# Shaping a minibinder against a bacterial GxxExxY protein

The surface that the binder covers on this bacterial GxxExxY protein includes a helical face with exposed aromatic side chains, a neighboring strand rich in arginine and lysine, and loops near both ends of the chain. A 75-residue minibinder lays its four strands and their connecting loops across this surface.

Target sequence: MTELIYKDLSYKITGLIFEIDNIIGHGQSEKVYGDMFEKLLQREKITYKREVYFPIKVEGQLIKKCFFDFLINDKIIIELKANDINYKQVCSQLFKYLKTSNKKLGLIYRFTKGGVRTKRIPLFD

Starting binder sequence: NDLEKAKEALRKKGFNFTVESEEEDEPDYNGLYSQSIARLKLKPGVYLNVIVIRERGEVYVELPKSYSSDDEDDQ

Computed backbone of the complex, before any changes:
């Protein structure tokens, strides 16, 4: 059986992201998008953590401190972007975090003049 | 490509639209993943977003609607 990883939950999250875009559109700060997303998660009673810290370590030594915007239901890592700055690097860092944290899915959402852009970053077993 | 097939299927079902924007990512994991998105303008202020995801040989389509008051200045 080959189904999208966390299909139903990720679909619901994407719906909330488009709801935010319908209310305020592009051109807002990342804090504004994060604050609205948090309110919608609370409204839907979806469990989450915000400003999630994940260190990257090699042999117990800290190499890099990283933060992502949200962890949903202890399953899905979310990054919200107000622009395209460092987008490729965010994708690469999220993939590396999935590998080191044993999480299976990251979602990156960009609020742009051309609408919401979405990116799934899955990790296969 | 998967996005063009999805747009063609919508046209065959009677949707009229213009393509406002598109983005296609390069395939990941040696071609096991790809994703594309198109924002289709149905009429002023009303959009259909077409998200096409290819994962391990399966193709999935999501169709969220969006709205913008900026396009409704005269309507």
């Amino acid at each position: 059986m080959t189904e999208l990883i966390y299909k139903d939950l990720s679909y619901k999250i994407t719906g909330l992201i488009f709801e935010i875009d319908n209310i305020i559109g592009h051109g807002q700060s990342e804090k504004v998008y994060g604050d609205m997303f948090e309110k919608l998660l609370q409204r839907e009673k979806i469990t989450y953590k915000r400003e999630v810290y994940f260190p990257i370590k090699v042999e117990g030594q800290l190499i890099k401190k990283c933060f992502f915007d949200f962890l949903i239901n202890d399953k899905i890592i979310i990054e919200l972007k107000a622009n395209d700055i460092n987008y490729k690097q965010v994708c690469s860092q999220l993939f590396k975090y999935l590998k080191t944290s044993n999480k299976k899915l990251g979602l990156i959402y960009r609020f742009t003049k051309g609408g919401v852009r979405t990116k799934r970053i899955p990790l296969f077993d | 490509n998967d996005l063009e097939k999805a747009k063609e299927a919508l046209r065959k079902k009677g949707f009229n639209f213009t393509v406002e924007s598109e983005e296609e990512d390069e395939p990941d994991y040696n071609g096991l993943y790809s994703q594309s998105i198109a924002r289709l303008k149905l009429k002023p202020g009303v959009y259909l977003n077409v998200i096409v995801i290819r994962e391990r040989g399966e193709v999935y389509v999501e169709l969220p609607k969006s709205y913008s008051s900026d396009d409704e200045d005269d309507q």

All structures and binding outcomes here are computed predictions, with no measurements behind them. Each variant is made from the current lead, the best design so far, and is compared with it.

## The target's helical face and amino-terminal loop

The binder swaps I37->S and Y67->K together leave predicted binding about the same, so the starting design remains the current lead. I37, on the binder's second strand, only grazes target F18, V116 and R117, and serine makes no lasting contact. On the fourth strand, the backbone of Y67 hydrogen-bonds to target N22, which the lysine merely brushes. The two effects could be small or could cancel.

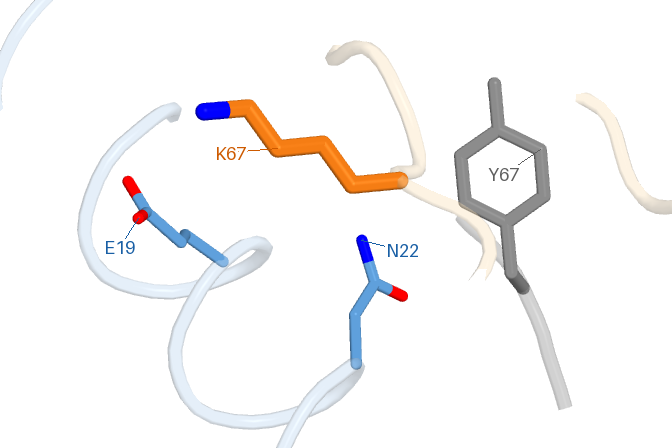
Y67->K near target E19 and N22, with the old binder laid onto the new pose; the old side chain is gray, the new one orange and target residues blue. Only one of the repeated predictions is pictured each time, with dashes for its possible hydrogen bonds; the discussion ignores those that don't recur across predictions.

Pairing L32->W with E55->R is strongly disfavored by the calculation. In the current lead, binder loop residue L32 rests on target F124, while E55, on the third strand, lies against target L4 and hydrogen-bonds to the backbone of I5. The variant cannot be placed reliably on the target. Tryptophan's bulk or the reversed charge might be responsible, but the two cannot be separated.

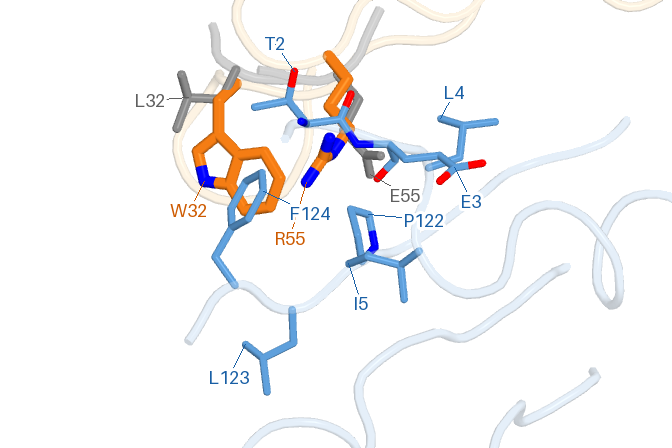
L32->W and E55->R, laid onto the earlier design's pose, near target L4, I5 and F124.

The swap E62->Q is predicted to weaken binding. E62, on the binder's fourth strand, sits against target Y11. Glutamine keeps roughly the same shape without the negative charge, but the variant has no dependable docked position, so contacts cannot explain the loss.

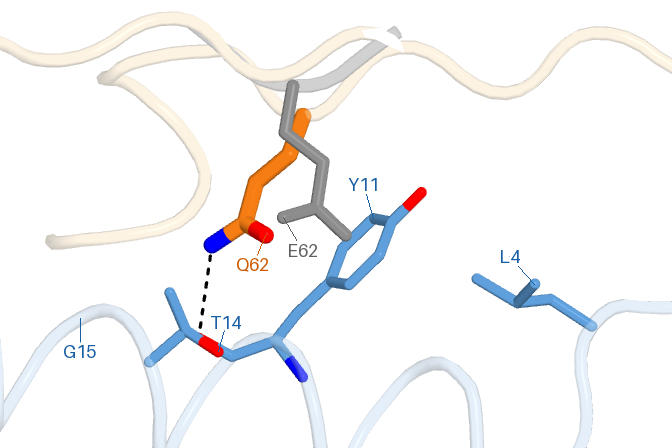
E62->Q beside target L4, Y11, T14 and G15.

A variant carrying E58->D and P64->F is strongly favored by the calculation and becomes the current lead. Both positions lie on the binder's fourth strand. Either acid at position 58 scarcely reaches target T2. P64 touches only target F18, whereas phenylalanine spreads across Y11, T14, G15 and F18, and binder I51 shifts from target F18 to T118.

Target G15 has no side chain, so it plausibly leaves a hollow in the helix that a flat ring can fill. Removing proline may also suit the strand's backbone. These are inferences, since the two swaps arrive together.

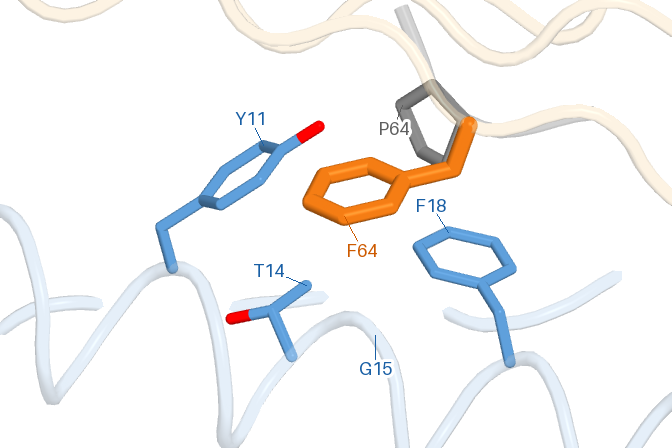
P64->F against target Y11, T14, G15 and F18.

Made on this new background, E62->Q leaves the prediction essentially unchanged and is not kept. Glutamine lies against target Y11 as glutamate does, and binder E55 gains a salt bridge to target R120. The improved interface may absorb a change that the starting design cannot, a reminder that a swap's effect depends on the sequence around it.

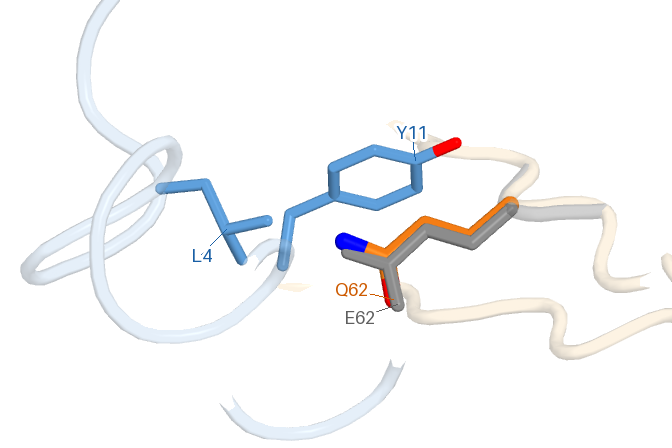
E62->Q beside target L4 and Y11.

## The binder's loop and sheet face

With N30->E, the calculation shows no clear preference, and the current lead stands. Neither side chain at this binder loop position makes a sustained contact with the target, so the added charge apparently has no partner.

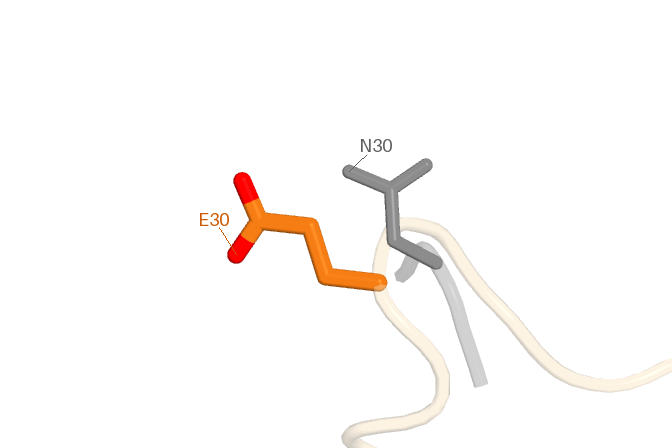
N30->E, with no target residue close enough to draw.

The calculation disfavors I53->G. Isoleucine on the binder's third strand nestles against target L4 and R120, and glycine loses that packing. Binder Y29 and Y33 also lose hydrogen bonds to the target backbone, and new salt bridges elsewhere do not make up the difference. A branched hydrophobic side chain probably helps both by filling this space and by supporting the strand.

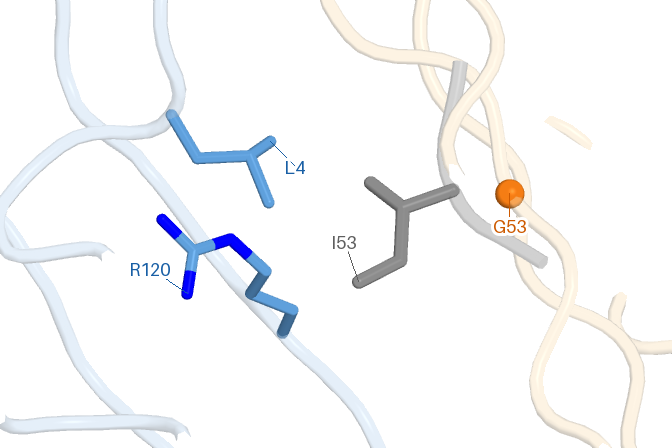
I53->G beside target L4 and R120.

Predicted binding holds about level with I51->Y, which is not carried forward. Isoleucine on the binder's third strand contacts target T118. Tyrosine keeps that contact, reaches target F18, and hydrogen-bonds to T118 and the backbone of V116. The added contacts bring no clear benefit, perhaps because the hydroxyl must give up bonds to water to make its new ones.

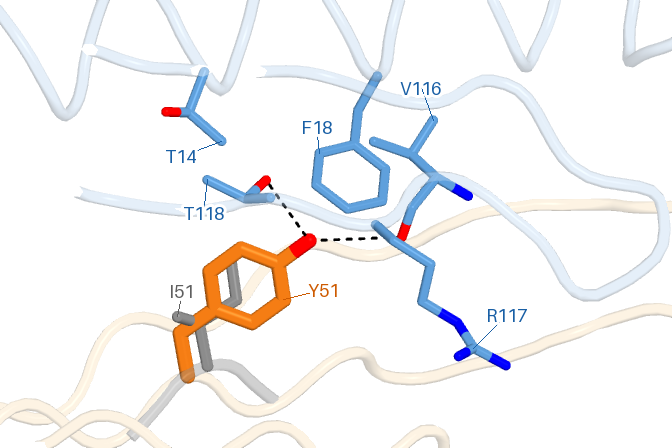
I51->Y among target F18, V116 and T118.

Together, D58->S and F64->P are predicted to weaken binding greatly. Binder position 58 again only skims target T2. Proline at position 64 retains target F18 but gives up Y11, T14 and G15, and binder I51 moves from target T118 back to F18. This mirrors the earlier gain and fits the idea that covering the helix matters, although position 58 has again changed alongside it.

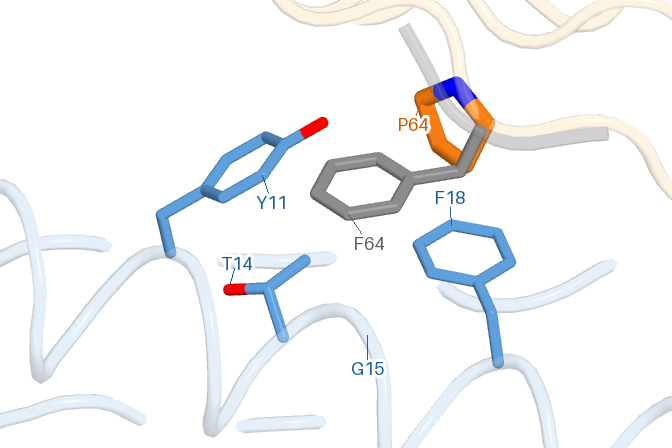
F64->P against target Y11, T14, G15 and F18.

## The target's basic strand and flanking loops

The combination of Q35->E and I53->A is disfavored by the calculation. Q35, on the binder's second strand, hydrogen-bonds to the backbone of target T118 and R120 and leans on K119. Glutamate still forms hydrogen bonds along this stretch, but alanine at binder position 53 falls short of target L4 and R120. The resemblance to the glycine variant suggests lost packing, though this pair alone cannot establish it.

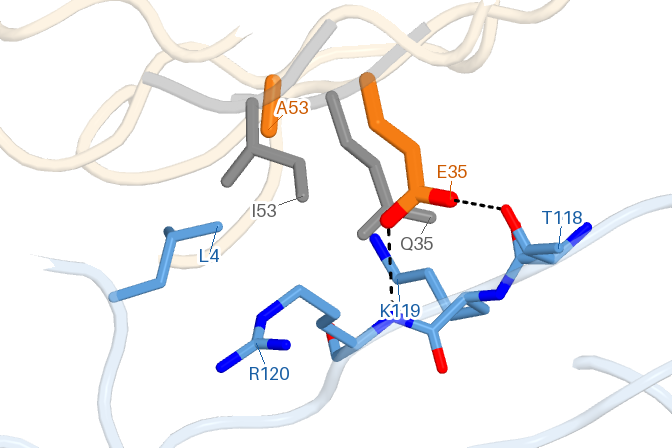
Q35->E and I53->A near target L4, T118, K119 and R120.

E55->Y is neither favored nor disfavored, so the current lead keeps its glutamate. Binder E55 contacts target L4 and F124 and hydrogen-bonds to the backbone of I5. Tyrosine lacks that bond but lies against target E3, L4, I5 and F124. Broader packing may compensate for the lost polar contact, and a negative charge seems unnecessary here.

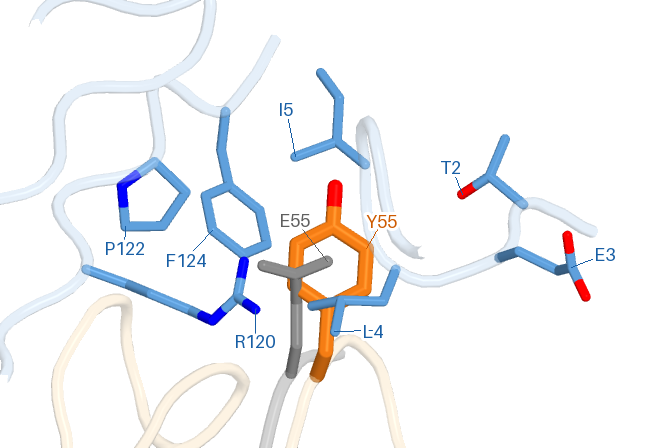
E55->Y among target E3, L4, I5 and F124.

Introducing Q35->D with I51->S makes little difference to predicted binding, and neither swap is retained. Aspartate keeps the contact with target K119 and the bond to the R120 backbone but loses the bond to T118. Serine at binder position 51 only brushes target T118. Since tyrosine is also tolerated there, position 51 appears much less demanding about size than position 53.

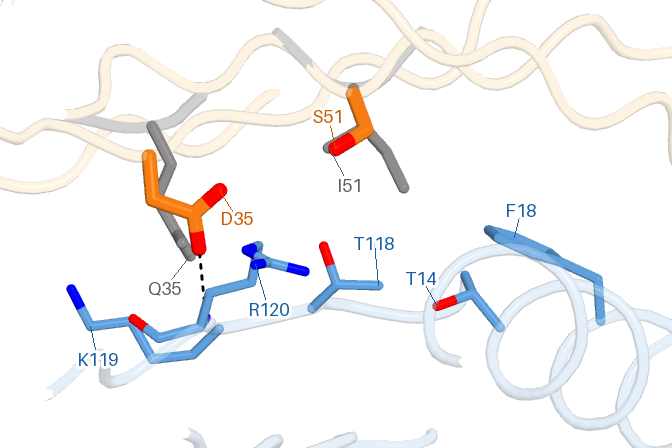
Q35->D and I51->S near target F18, T118, K119 and R120.

On its own, Q35->E is neutral in the calculation and leaves the current lead in place. Like glutamine, glutamate touches target K119 and bonds to the backbone of R120, while its bond to T118 now involves the side chain. This result points to I53->A as the likely cause of the loss when the two swaps are combined.

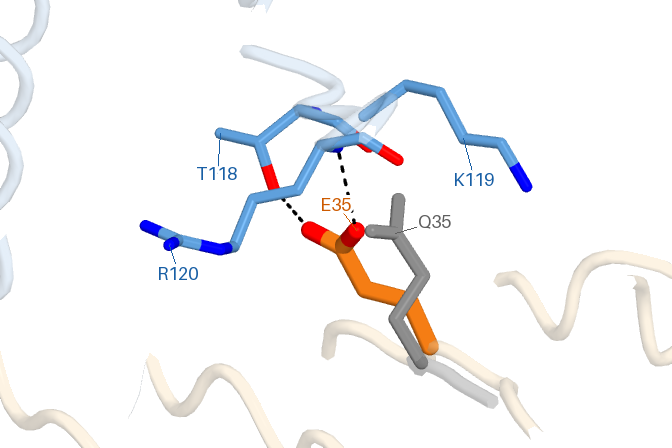
Q35->E alongside target T118, K119 and R120.

The Y33->M variant is predicted to bind about as well as the current lead and is set aside. Y33, on the binder's second strand, rests on target R120 and P122 and hydrogen-bonds to the R120 backbone. Methionine preserves the packing without the bond, suggesting that a sizable nonpolar surface is enough here.

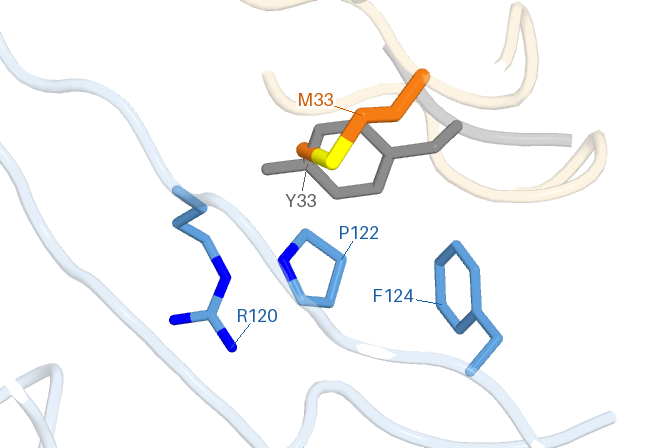
Y33->M near target R120, P122 and F124.

Q35->F is predicted to weaken binding sharply. Binder Q35 bonds to the backbone of target T118 and R120, whereas the variant yields no trustworthy arrangement of the complex. Glutamine, glutamate and aspartate can all hydrogen-bond to this strand. Phenylalanine's ring cannot, and it may crowd the strand or leave polar backbone groups buried without partners.

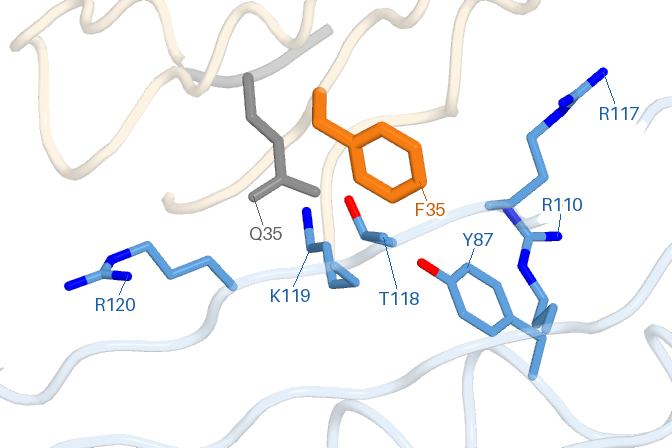
Q35->F near target R117, T118, K119 and R120.

The calculation is largely indifferent to Y29->E, and tyrosine stays. From a binder loop, Y29 contacts target F95, P122 and F124 and bonds to the P122 backbone. Glutamate maintains none of these contacts. Binder L32 comes to rest on target F124 and may partly compensate, but the contacts do not fully explain why the loss costs so little.

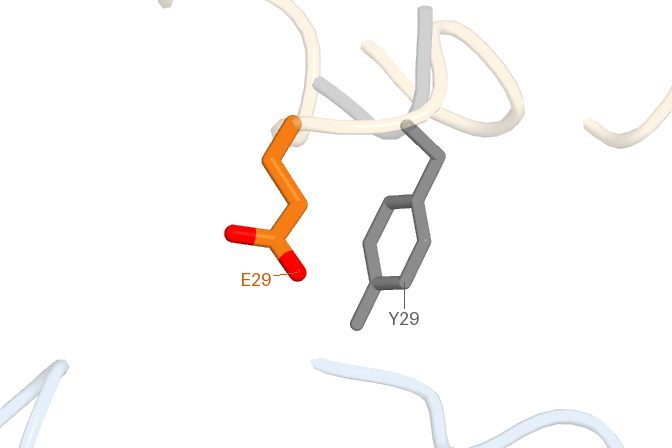
Y29->E, with the old binder laid onto the new pose and no target residue close enough to draw.

No clear change in predicted binding follows from S21->K with D58->E, and neither is adopted. S21, on the binder's first strand, hydrogen-bonds to target R117 and the backbone of G114. Lysine instead lies along R117, adding packing but bringing like charges together. Glutamate at binder position 58 reaches target M1, where aspartate only grazes T2. Either acid seems acceptable there.

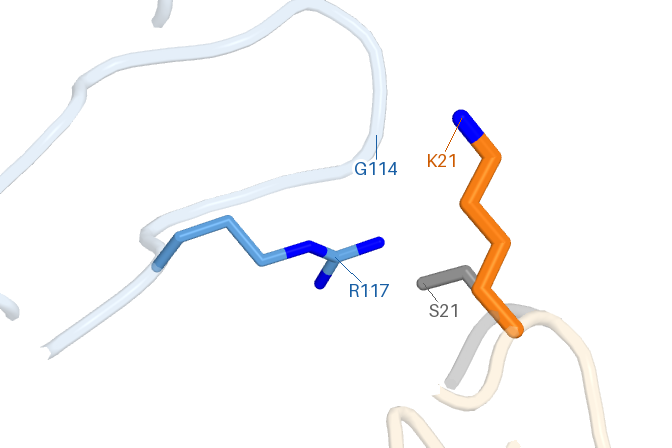
S21->K beside target G114 and R117.

The single swap I37->S is predicted to strengthen binding, and this variant becomes the current lead. Isoleucine on the binder's second strand makes only glancing contact with target F18, V116, R117 and T118, and serine has no steady partner. Elsewhere, the backbone of binder K65 gains a hydrogen bond to target N22, and binder Y67 settles against the same residue, while some contacts with target R117 and R120 are lost.

A smaller side chain may let the sheet sit better against the helix, though the local contacts do not show why. The earlier neutral variant containing I37->S also carries Y67->K and lacks the swaps at positions 58 and 64, and either difference could mask the benefit.

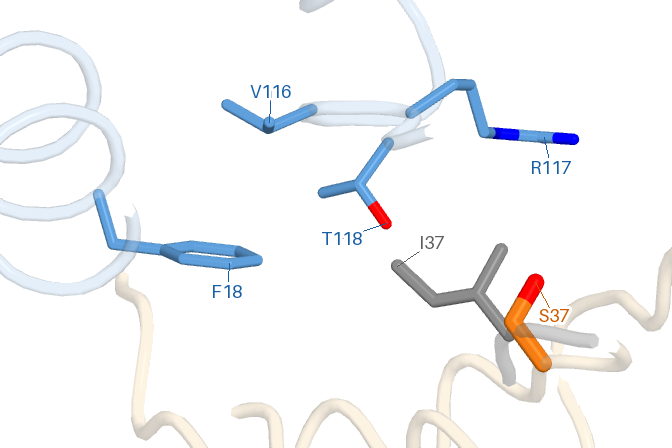
I37->S near target F18, V116, R117 and T118.

## The assembled interface

The best design overall carries I37->S, E58->D and P64->F. The calculation strongly favors it over the starting design and models its interface with confidence.

Final binder sequence: NDLEKAKEALRKKGFNFTVESEEEDEPDYNGLYSQSSARLKLKPGVYLNVIVIRERGDVYVELFKSYSSDDEDDQ

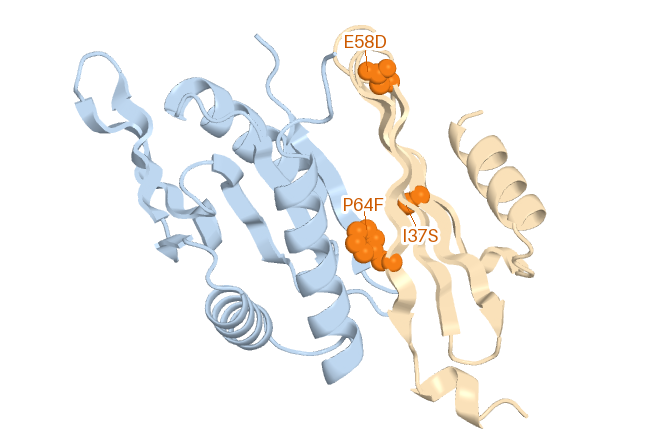
The whole final complex, with the target pale blue, the binder pale orange and side chains that differ from the start as orange spheres.

Against this target, the predictions favor a binder that combines hydrophobic cover of the helix with polar contacts along the strand. The favored designs have phenylalanine at binder position 64, over target Y11, T14, G15 and F18, although its effect is never isolated from that of position 58. They keep a substantial hydrophobic side chain, isoleucine, at position 53 against target L4 and R120, and a hydrogen-bonding side chain at position 35 facing target T118 to R120. In that setting, a small serine is preferred to isoleucine at position 37.

Binder E23 and D25 form salt bridges to the target's basic residues, but their contribution is untested. Binder positions 21, 29, 30, 33, 51 and 55 accept certain swaps without predicted gain, as does position 62 once the interface has improved. The predictions argue against proline at 64, glycine or alanine at 53, phenylalanine at 35, and tryptophan at 32 combined with arginine at 55.